The target is a bacterial phosphocarrier protein.

Target sequence: MLEQDIVVSNRLGLHARASAKLVQLVSRFKSGVWLLNKGREVNAQSIMGVMMLAAGMGTSLTVRADGPDEVDALAAVIDLFNRKFDEGA

Starting minibinder sequence: DERLEILNRLRSLSVDIIRDEYGFDVDEENSMDTFSFQDPEQSELLPGTLLIYVYEGTDKYDSSRRFLFYAEFKADKNLNLIPTEVIFTKAN

The predicted pose of the binder on its target:
Amino acid sequence: MLEQDIVVSNRLGLHARASAKLVQLVSRFKSGVWLLNKGREVNAQSIMGVMMLAAGMGTSLTVRADGPDEVDALAAVIDLFNRKFDEGA
Amino acid sequence: DERLEILNRLRSLSVDIIRDEYGFDVDEENSMDTFSFQDPEQSELLPGTLLIYVYEGTDKYDSSRRFLFYAEFKADKNLNLIPTEVIFTKAN
């Protein structure tokens, strides 16, 4: 099990499109992935769960990955956040 | 109800896309779907309106086949809803 903190850096935050991209990415791994914010925990395999976080730009999140490919899963999620979900801003 | 009409139109179009492009059958009686305007201040369907439709669930005939469907639709000049982006994800 691995955890890493990240800050949402895309302008629109975890809106529906970004959430769909995150869910799609996570589905490629065998590990479970969760997002944690202010004591709330959502499964990153569910777009409805991810959208319920309503995490805007500047929000701090903890990403948890747990499973056989947890290192690669965590790295991929962090990369997606760092690329701002490919939104240009 | 105009909101229900929009949801029914998006659902009908999306069911066809999911079946024809991705090979999944939507169980419309056990669906978890929603739509929203891309612009949160918009409440009226006008030419150029962007709509977002989301479905999360399982195949009608095989509940082990879970999938996520996200689509953006744009209303044209005649208020036809044209898909402009689709993100489809199947669970392993």

Nothing was measured at the bench: all structures and effects on binding described here are a model's predictions.

The first mutant changed the binder's F to K at position 88, in strand 4, where F88 made a backbone hydrogen bond to the target's Q24. For the binder in complex with the target, this was predicted to be an affinity-reducing change, and the starting design remained the current lead. The mutant could not be placed on the target reliably, so its contacts offered no explanation.

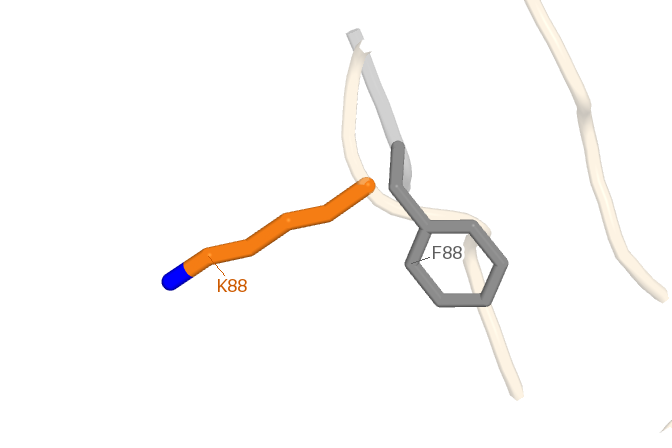
F to K at position 88, with the old side chain gray and the new one orange; target residues, blue in close-ups, are too distant to appear here. In every panel, a dashed line is a polar contact in that particular model; some don't hold up in repeat predictions, and the text doesn't count them.

The next mutant combined I to D at position 52, in strand 2, with A to L at position 91, in strand 4. I52 rested against the target's A16, while A91 had no lasting contact. Per the model, the pair probably boosted affinity by a large margin, and both substitutions were carried forward in the current lead. D52 still lay against A16, and L91 grazed the target's V23 and S27. The binder's I87 gained contact with target K21, although V54 lost target M48 and E56 lost target S46. An acid may suit the surroundings of the target's R17, and leucine may add a little nonpolar contact, but neither substitution was tested alone.

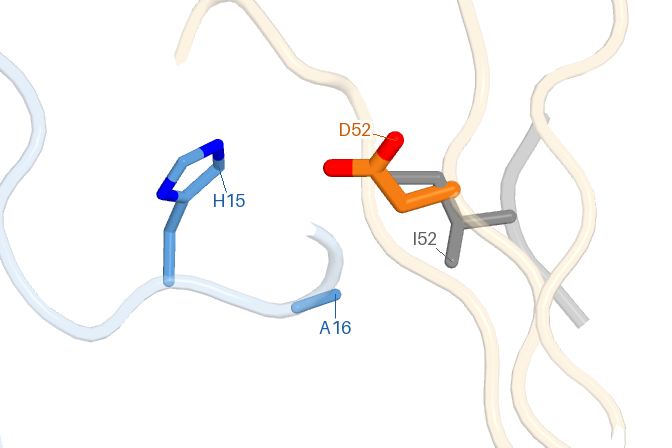
I to D at position 52, with the target's H15 and A16.

I to P at position 87 replaced a strand 4 side chain that lay across the target's A20, K21 and Q24. Following this substitution, the complex showed greatly impaired predicted binding relative to the current lead. P87 only brushed Q24, the binder's F88 lost its hydrogen bond to that residue, and D52 and Y70 both left the target's A16. New contacts appeared with target L12 and I47. Proline offers less nonpolar surface and lacks a backbone NH, so it probably both removed packing and distorted the strand.

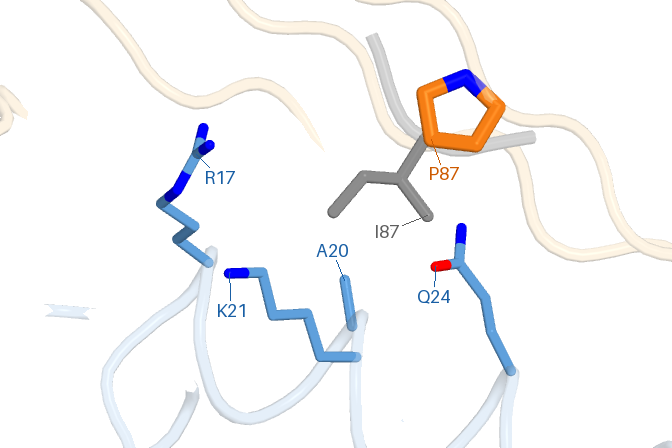
I to P at position 87, with the target's R17, A20, K21 and Q24.

E to D at position 72 shortened an acidic side chain in strand 3 that made no consistent contact with the target. This variant was computed to be affinity-reducing and was set aside. D72 made no consistent contact either; elsewhere, the binder's T89 gained a hydrogen bond to target Q24 and I87 lost target K21. These contacts did not clearly explain the result, though the longer glutamate may have brought its charge closer to the target's R17.

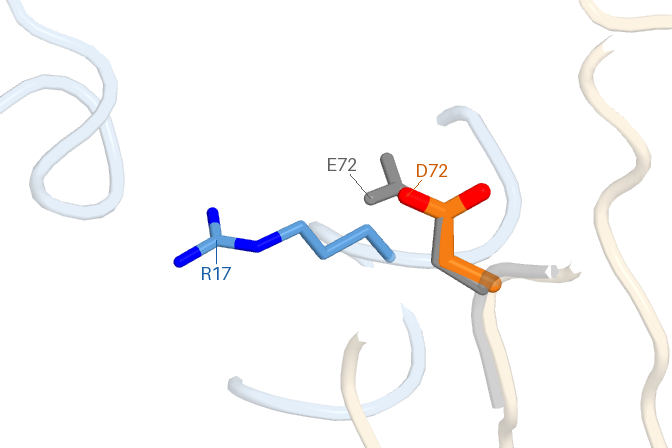
E to D at position 72, with the target's R17.

E to R at position 85 reversed the charge of a strand 4 residue that lay against the target's R17 and formed a salt bridge with it. According to the model, this probably lowered affinity, and the current lead stood. R85 still touched R17, and the binder's E56 picked up contact with target I47. The likely cost was that two positive charges now sat together where opposite charges had paired.

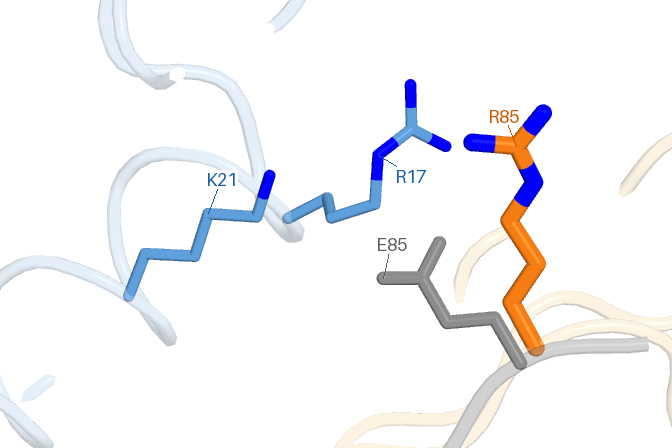
E to R at position 85, with the target's R17 and K21.

Another mutant joined D to N at position 52 with E to H at position 85. In the current lead, D52 touched the target's A16 and E85 paired with its R17. After these substitutions, modelled binding was severely impaired. N52 stayed on A16, but H85 scarcely reached R17, and the binder lost both the I87 contact with target K21 and the F88 hydrogen bond to target Q24. Removing two acids near an arginine plausibly weakened electrostatic attraction, though the share of each substitution could not be separated.

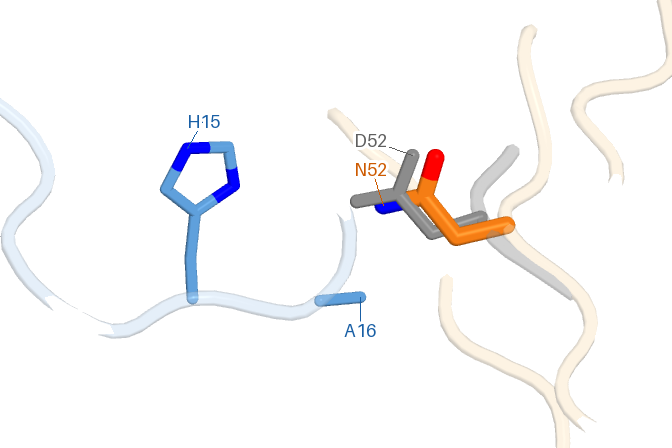
D to N at position 52, with the target's H15 and A16.

Y to L at position 70 altered a strand 3 residue that covered the target's A16, R17 and A20. The prediction was a strongly affinity-reducing change, so Y70 was kept. L70 reached R17 and A20 but not A16. Around it, the binder's D52 traded A16 for a salt bridge with R17, V54 met A16, and I87 lost target K21 and Q24. Leucine probably could not reproduce the broad, flat surface that tyrosine laid against this helix, and the added salt bridge did not make up the difference.

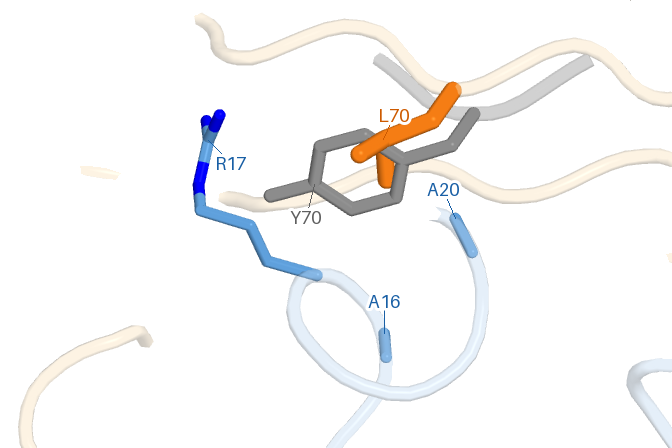
Y to L at position 70, with the target's A16, R17 and A20.

L to I at position 68, also in strand 3, changed the branching of a side chain that sat against the target's V23 and I47. Per the model, this probably did little to alter affinity, and the current lead was retained. I68 touched the same target residues, suggesting that two nonpolar side chains of equal size served about equally here.

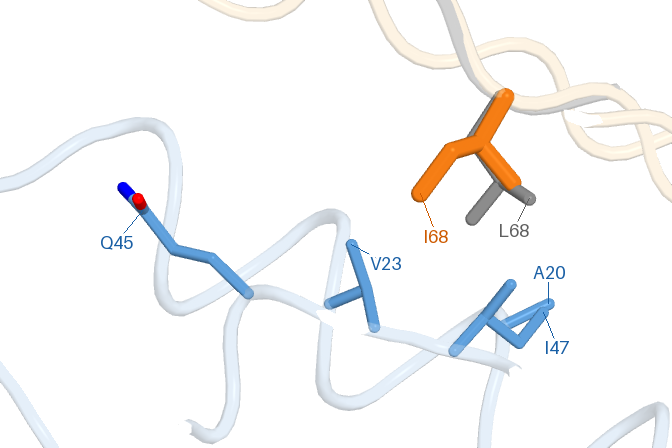
L to I at position 68, with the target's A20, V23, Q45 and I47.

M to A at position 32, in strand 1, came together with L to F at position 81, in strand 4. M32 leaned on the target's M48, whereas L81 had no regular partner on the target. With both in place, the complex showed essentially unchanged predicted binding, and neither was adopted. A32 only skimmed M48, F81 stayed out of the interface, and the binder's Q38 gained contact with target L12. The contact between the two methionines seemed dispensable, unless the other changes masked its loss.

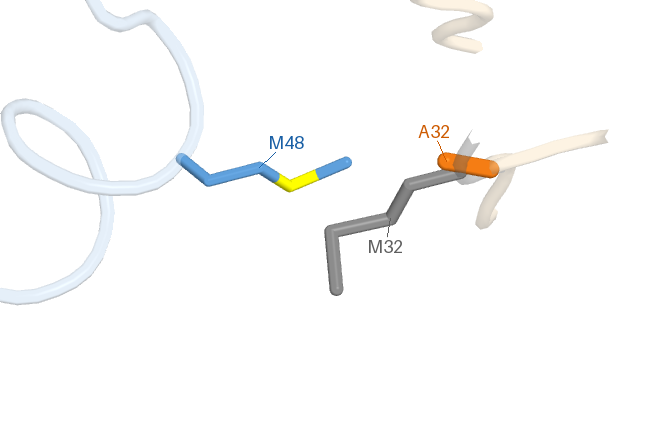
M to A at position 32, with the target's M48.

The next mutant carried D to V at position 52 and Y to M at position 70. Both original residues touched the target's A16, and Y70 also covered its R17 and A20. In the modelled complex, this was a sharply affinity-reducing combination. V52 remained on A16, but M70 kept only A20, and target Q24 hydrogen-bonded to the binder's T89 instead of F88. The result fitted a need for the tyrosine ring, although losing the charge at position 52 may also have contributed.

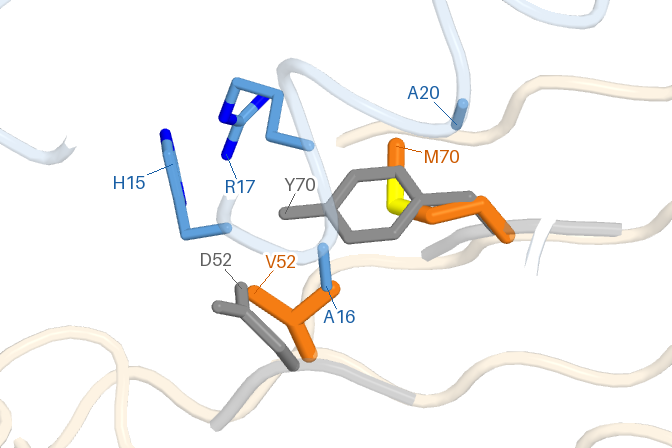
Y to M at position 70 and D to V at position 52, with the target's H15, A16, R17 and A20.

Y to L at position 70 was then paired with K to N at position 90. Y70 spanned the target's A16, R17 and A20, while K90, in strand 4, just reached its S27. The model indicated that the pair probably lowered affinity a great deal compared with the current lead. L70 again missed A16, and N90 had no stable contact. The binder's D52 again bridged to R17, while I87 lost target K21 and Q24 and F88 lost its hydrogen bond. Since leucine at position 70 had been very costly alone, it was the likeliest cause.

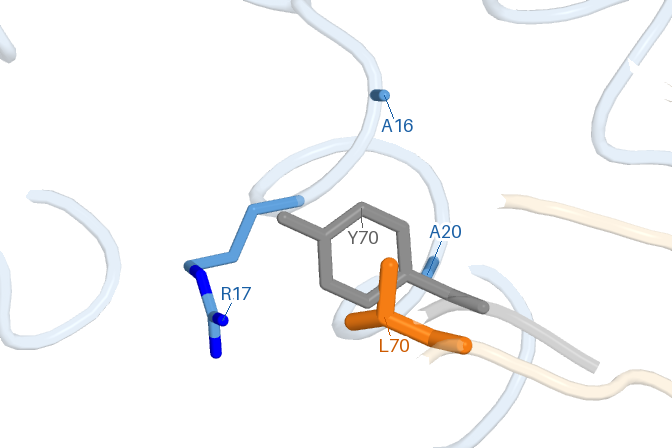
Y to L at position 70 in the double mutant, with the target's A16, R17 and A20.

F to V at position 88 returned to the residue that made a backbone hydrogen bond with the target's Q24. Following the substitution, computed binding was impaired, and F88 stayed. V88 made only glancing contact with Q24, without the hydrogen bond. As both lysine and valine fared worse, phenylalanine may have helped hold this stretch of backbone in position, even though its ring was not a direct part of the interface.

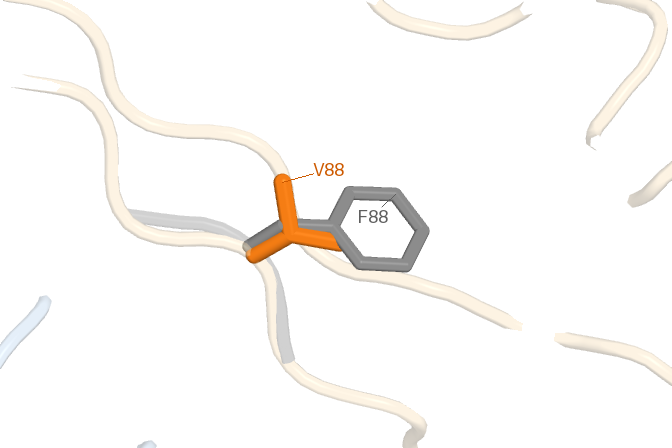
F to V at position 88, with no target residue near enough to be drawn.

V to A at position 54 trimmed a strand 2 side chain that touched the target's I47. This was predicted to be a roughly affinity-neutral change, and the current lead kept V54. A54 lightly brushed target I47, M48 and M51. The binder's E56 gained hydrogen bonds to target S46 and the backbone of I47, while I87 lost target K21 and F88 lost its bond to Q24. Gains at one side of the interface may have offset losses at the other.

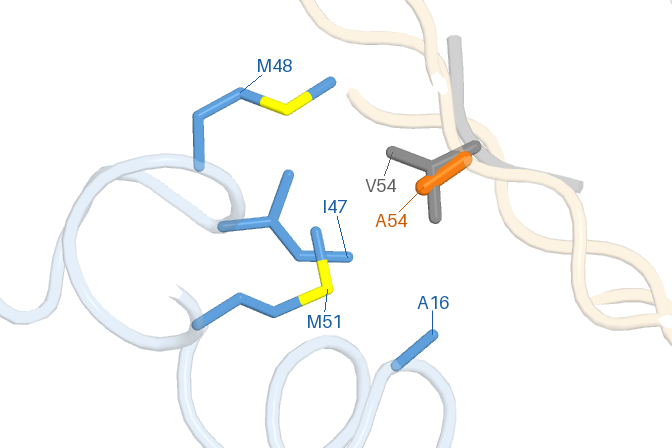
V to A at position 54, with the target's A16, I47, M48 and M51.

L to A at position 68 removed most of the side chain facing the target's V23 and I47. Per the model, this probably boosted affinity greatly, and the mutant became the current lead. A68 touched only I47, but the binder's V54 regained target M48, and E56 settled against target S46 with a hydrogen bond. Given that leucine and isoleucine had performed alike, size seemed to be what mattered: a small residue probably let the neighbouring strand sit more snugly on the target.

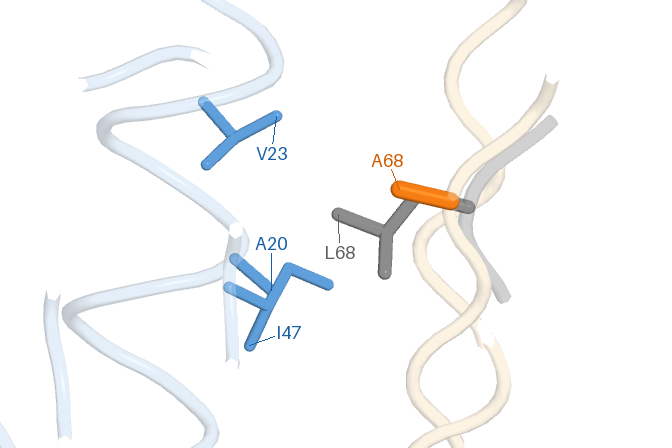
L to A at position 68, with the target's A20, V23 and I47.

On this new background, K to R at position 90 exchanged one positive side chain for another where K90 grazed the target's S27. Afterwards the complex showed about the same predicted binding, and K90 was retained. R90 made equally faint contact with S27, so this peripheral position probably gained little from arginine's extra hydrogen-bonding groups.

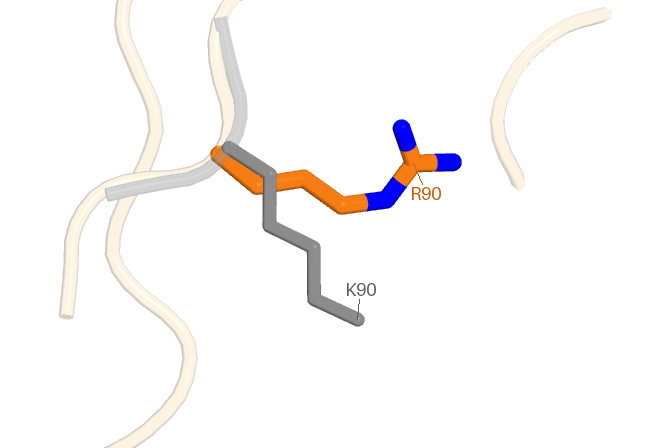
K to R at position 90, with no target residue near enough to be drawn.

D to I at position 33, in strand 1, was combined with I to A at position 87. D33 made marginal contact with the target's M48, and I87 lay across its A20, K21 and Q24. For the modelled complex, this variant was affinity-reducing, and it was not kept. I33 remained marginal, while A87 had no sustained contact. The binder's T34 gained M48, but F88 lost its bond to Q24 and T89 lost target V23. As with proline, the loss of isoleucine's packing was a likely cause, though an effect of position 33 could not be excluded.

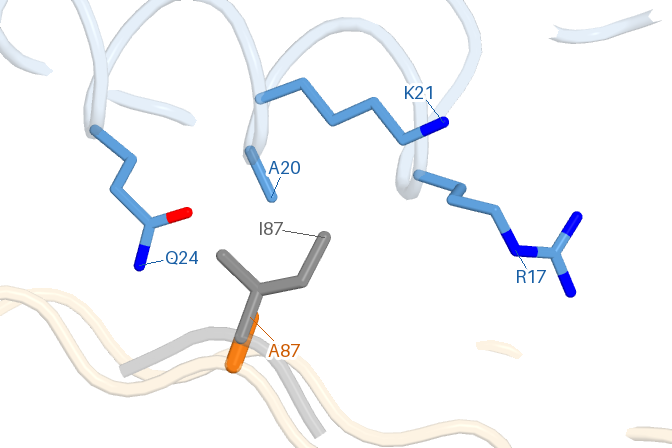
I to A at position 87, with the target's R17, A20, K21 and Q24.

Y to I at position 70 put a branched aliphatic side chain in place of the ring covering the target's A16, R17 and A20. By the model's estimate, this probably lowered affinity by a wide margin. I70 touched target A20 and I47, leaving A16 and R17. The binder's V54 gained target A16 and M51, but E56 no longer rested on I47, and I87 lost A20 and Q24. Every replacement tried at position 70 had given up A16, which suggested that tyrosine's reach and shape were hard to match.

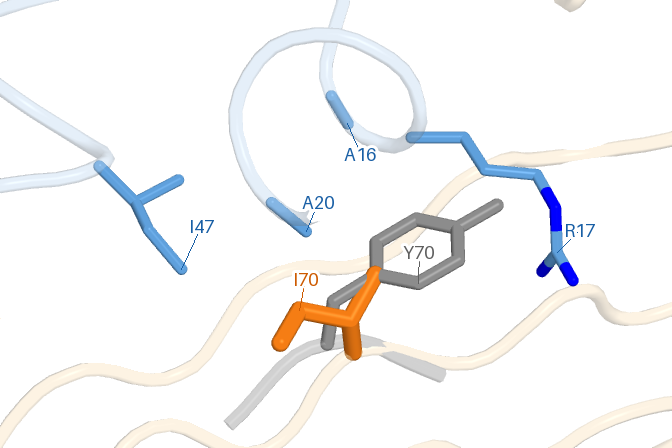
Y to I at position 70, with the target's A16, R17, A20 and I47.

The best design overall carried I to D at position 52, L to A at position 68 and A to L at position 91. It was predicted to bind far better than the starting design, and its interface was modelled with confidence.

Final sequence: DERLEILNRLRSLSVDIIRDEYGFDVDEENSMDTFSFQDPEQSELLPGTLLDYVYEGTDKYDSSRRFAFYAEFKADKNLNLIPTEVIFTKLN

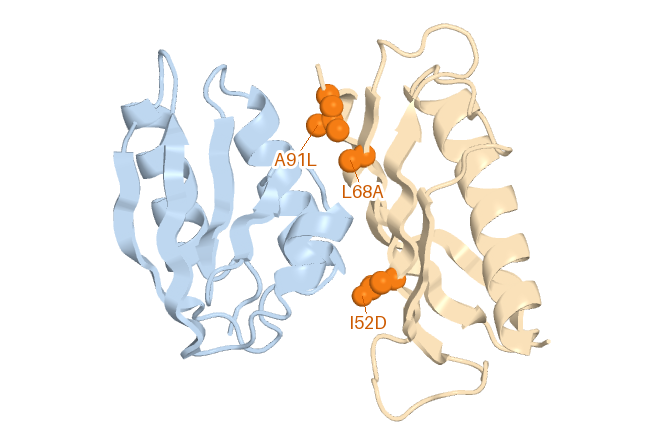
The whole final complex, with the target pale blue, the binder pale orange and the side chains that differ from the start as orange spheres.

Against this target, the predictions favor a binder whose strands cover both the helix running from A16 to S27 and the patch formed by S46, I47 and M48. Facing the helix, they favor a tyrosine at binder position 70 over target A16, R17 and A20, an isoleucine at 87 over A20, K21 and Q24, and a glutamate at 85 to pair with R17. The binder's F88 and T89 extend this contact around target Q24, with phenylalanine preferred at 88. Glutamate is favored over aspartate at 72, and D52 and L91 are favored as a pair. Facing the patch, the predictions favor a small residue at 68, a modest nonpolar one at 54, and room for the binder's E56 to hydrogen-bond to target S46 and the backbone of I47. They argue against aliphatic replacements at 70, leucine-sized bulk at 68, a positive charge at 85, proline and probably alanine at 87, and lysine or valine at 88.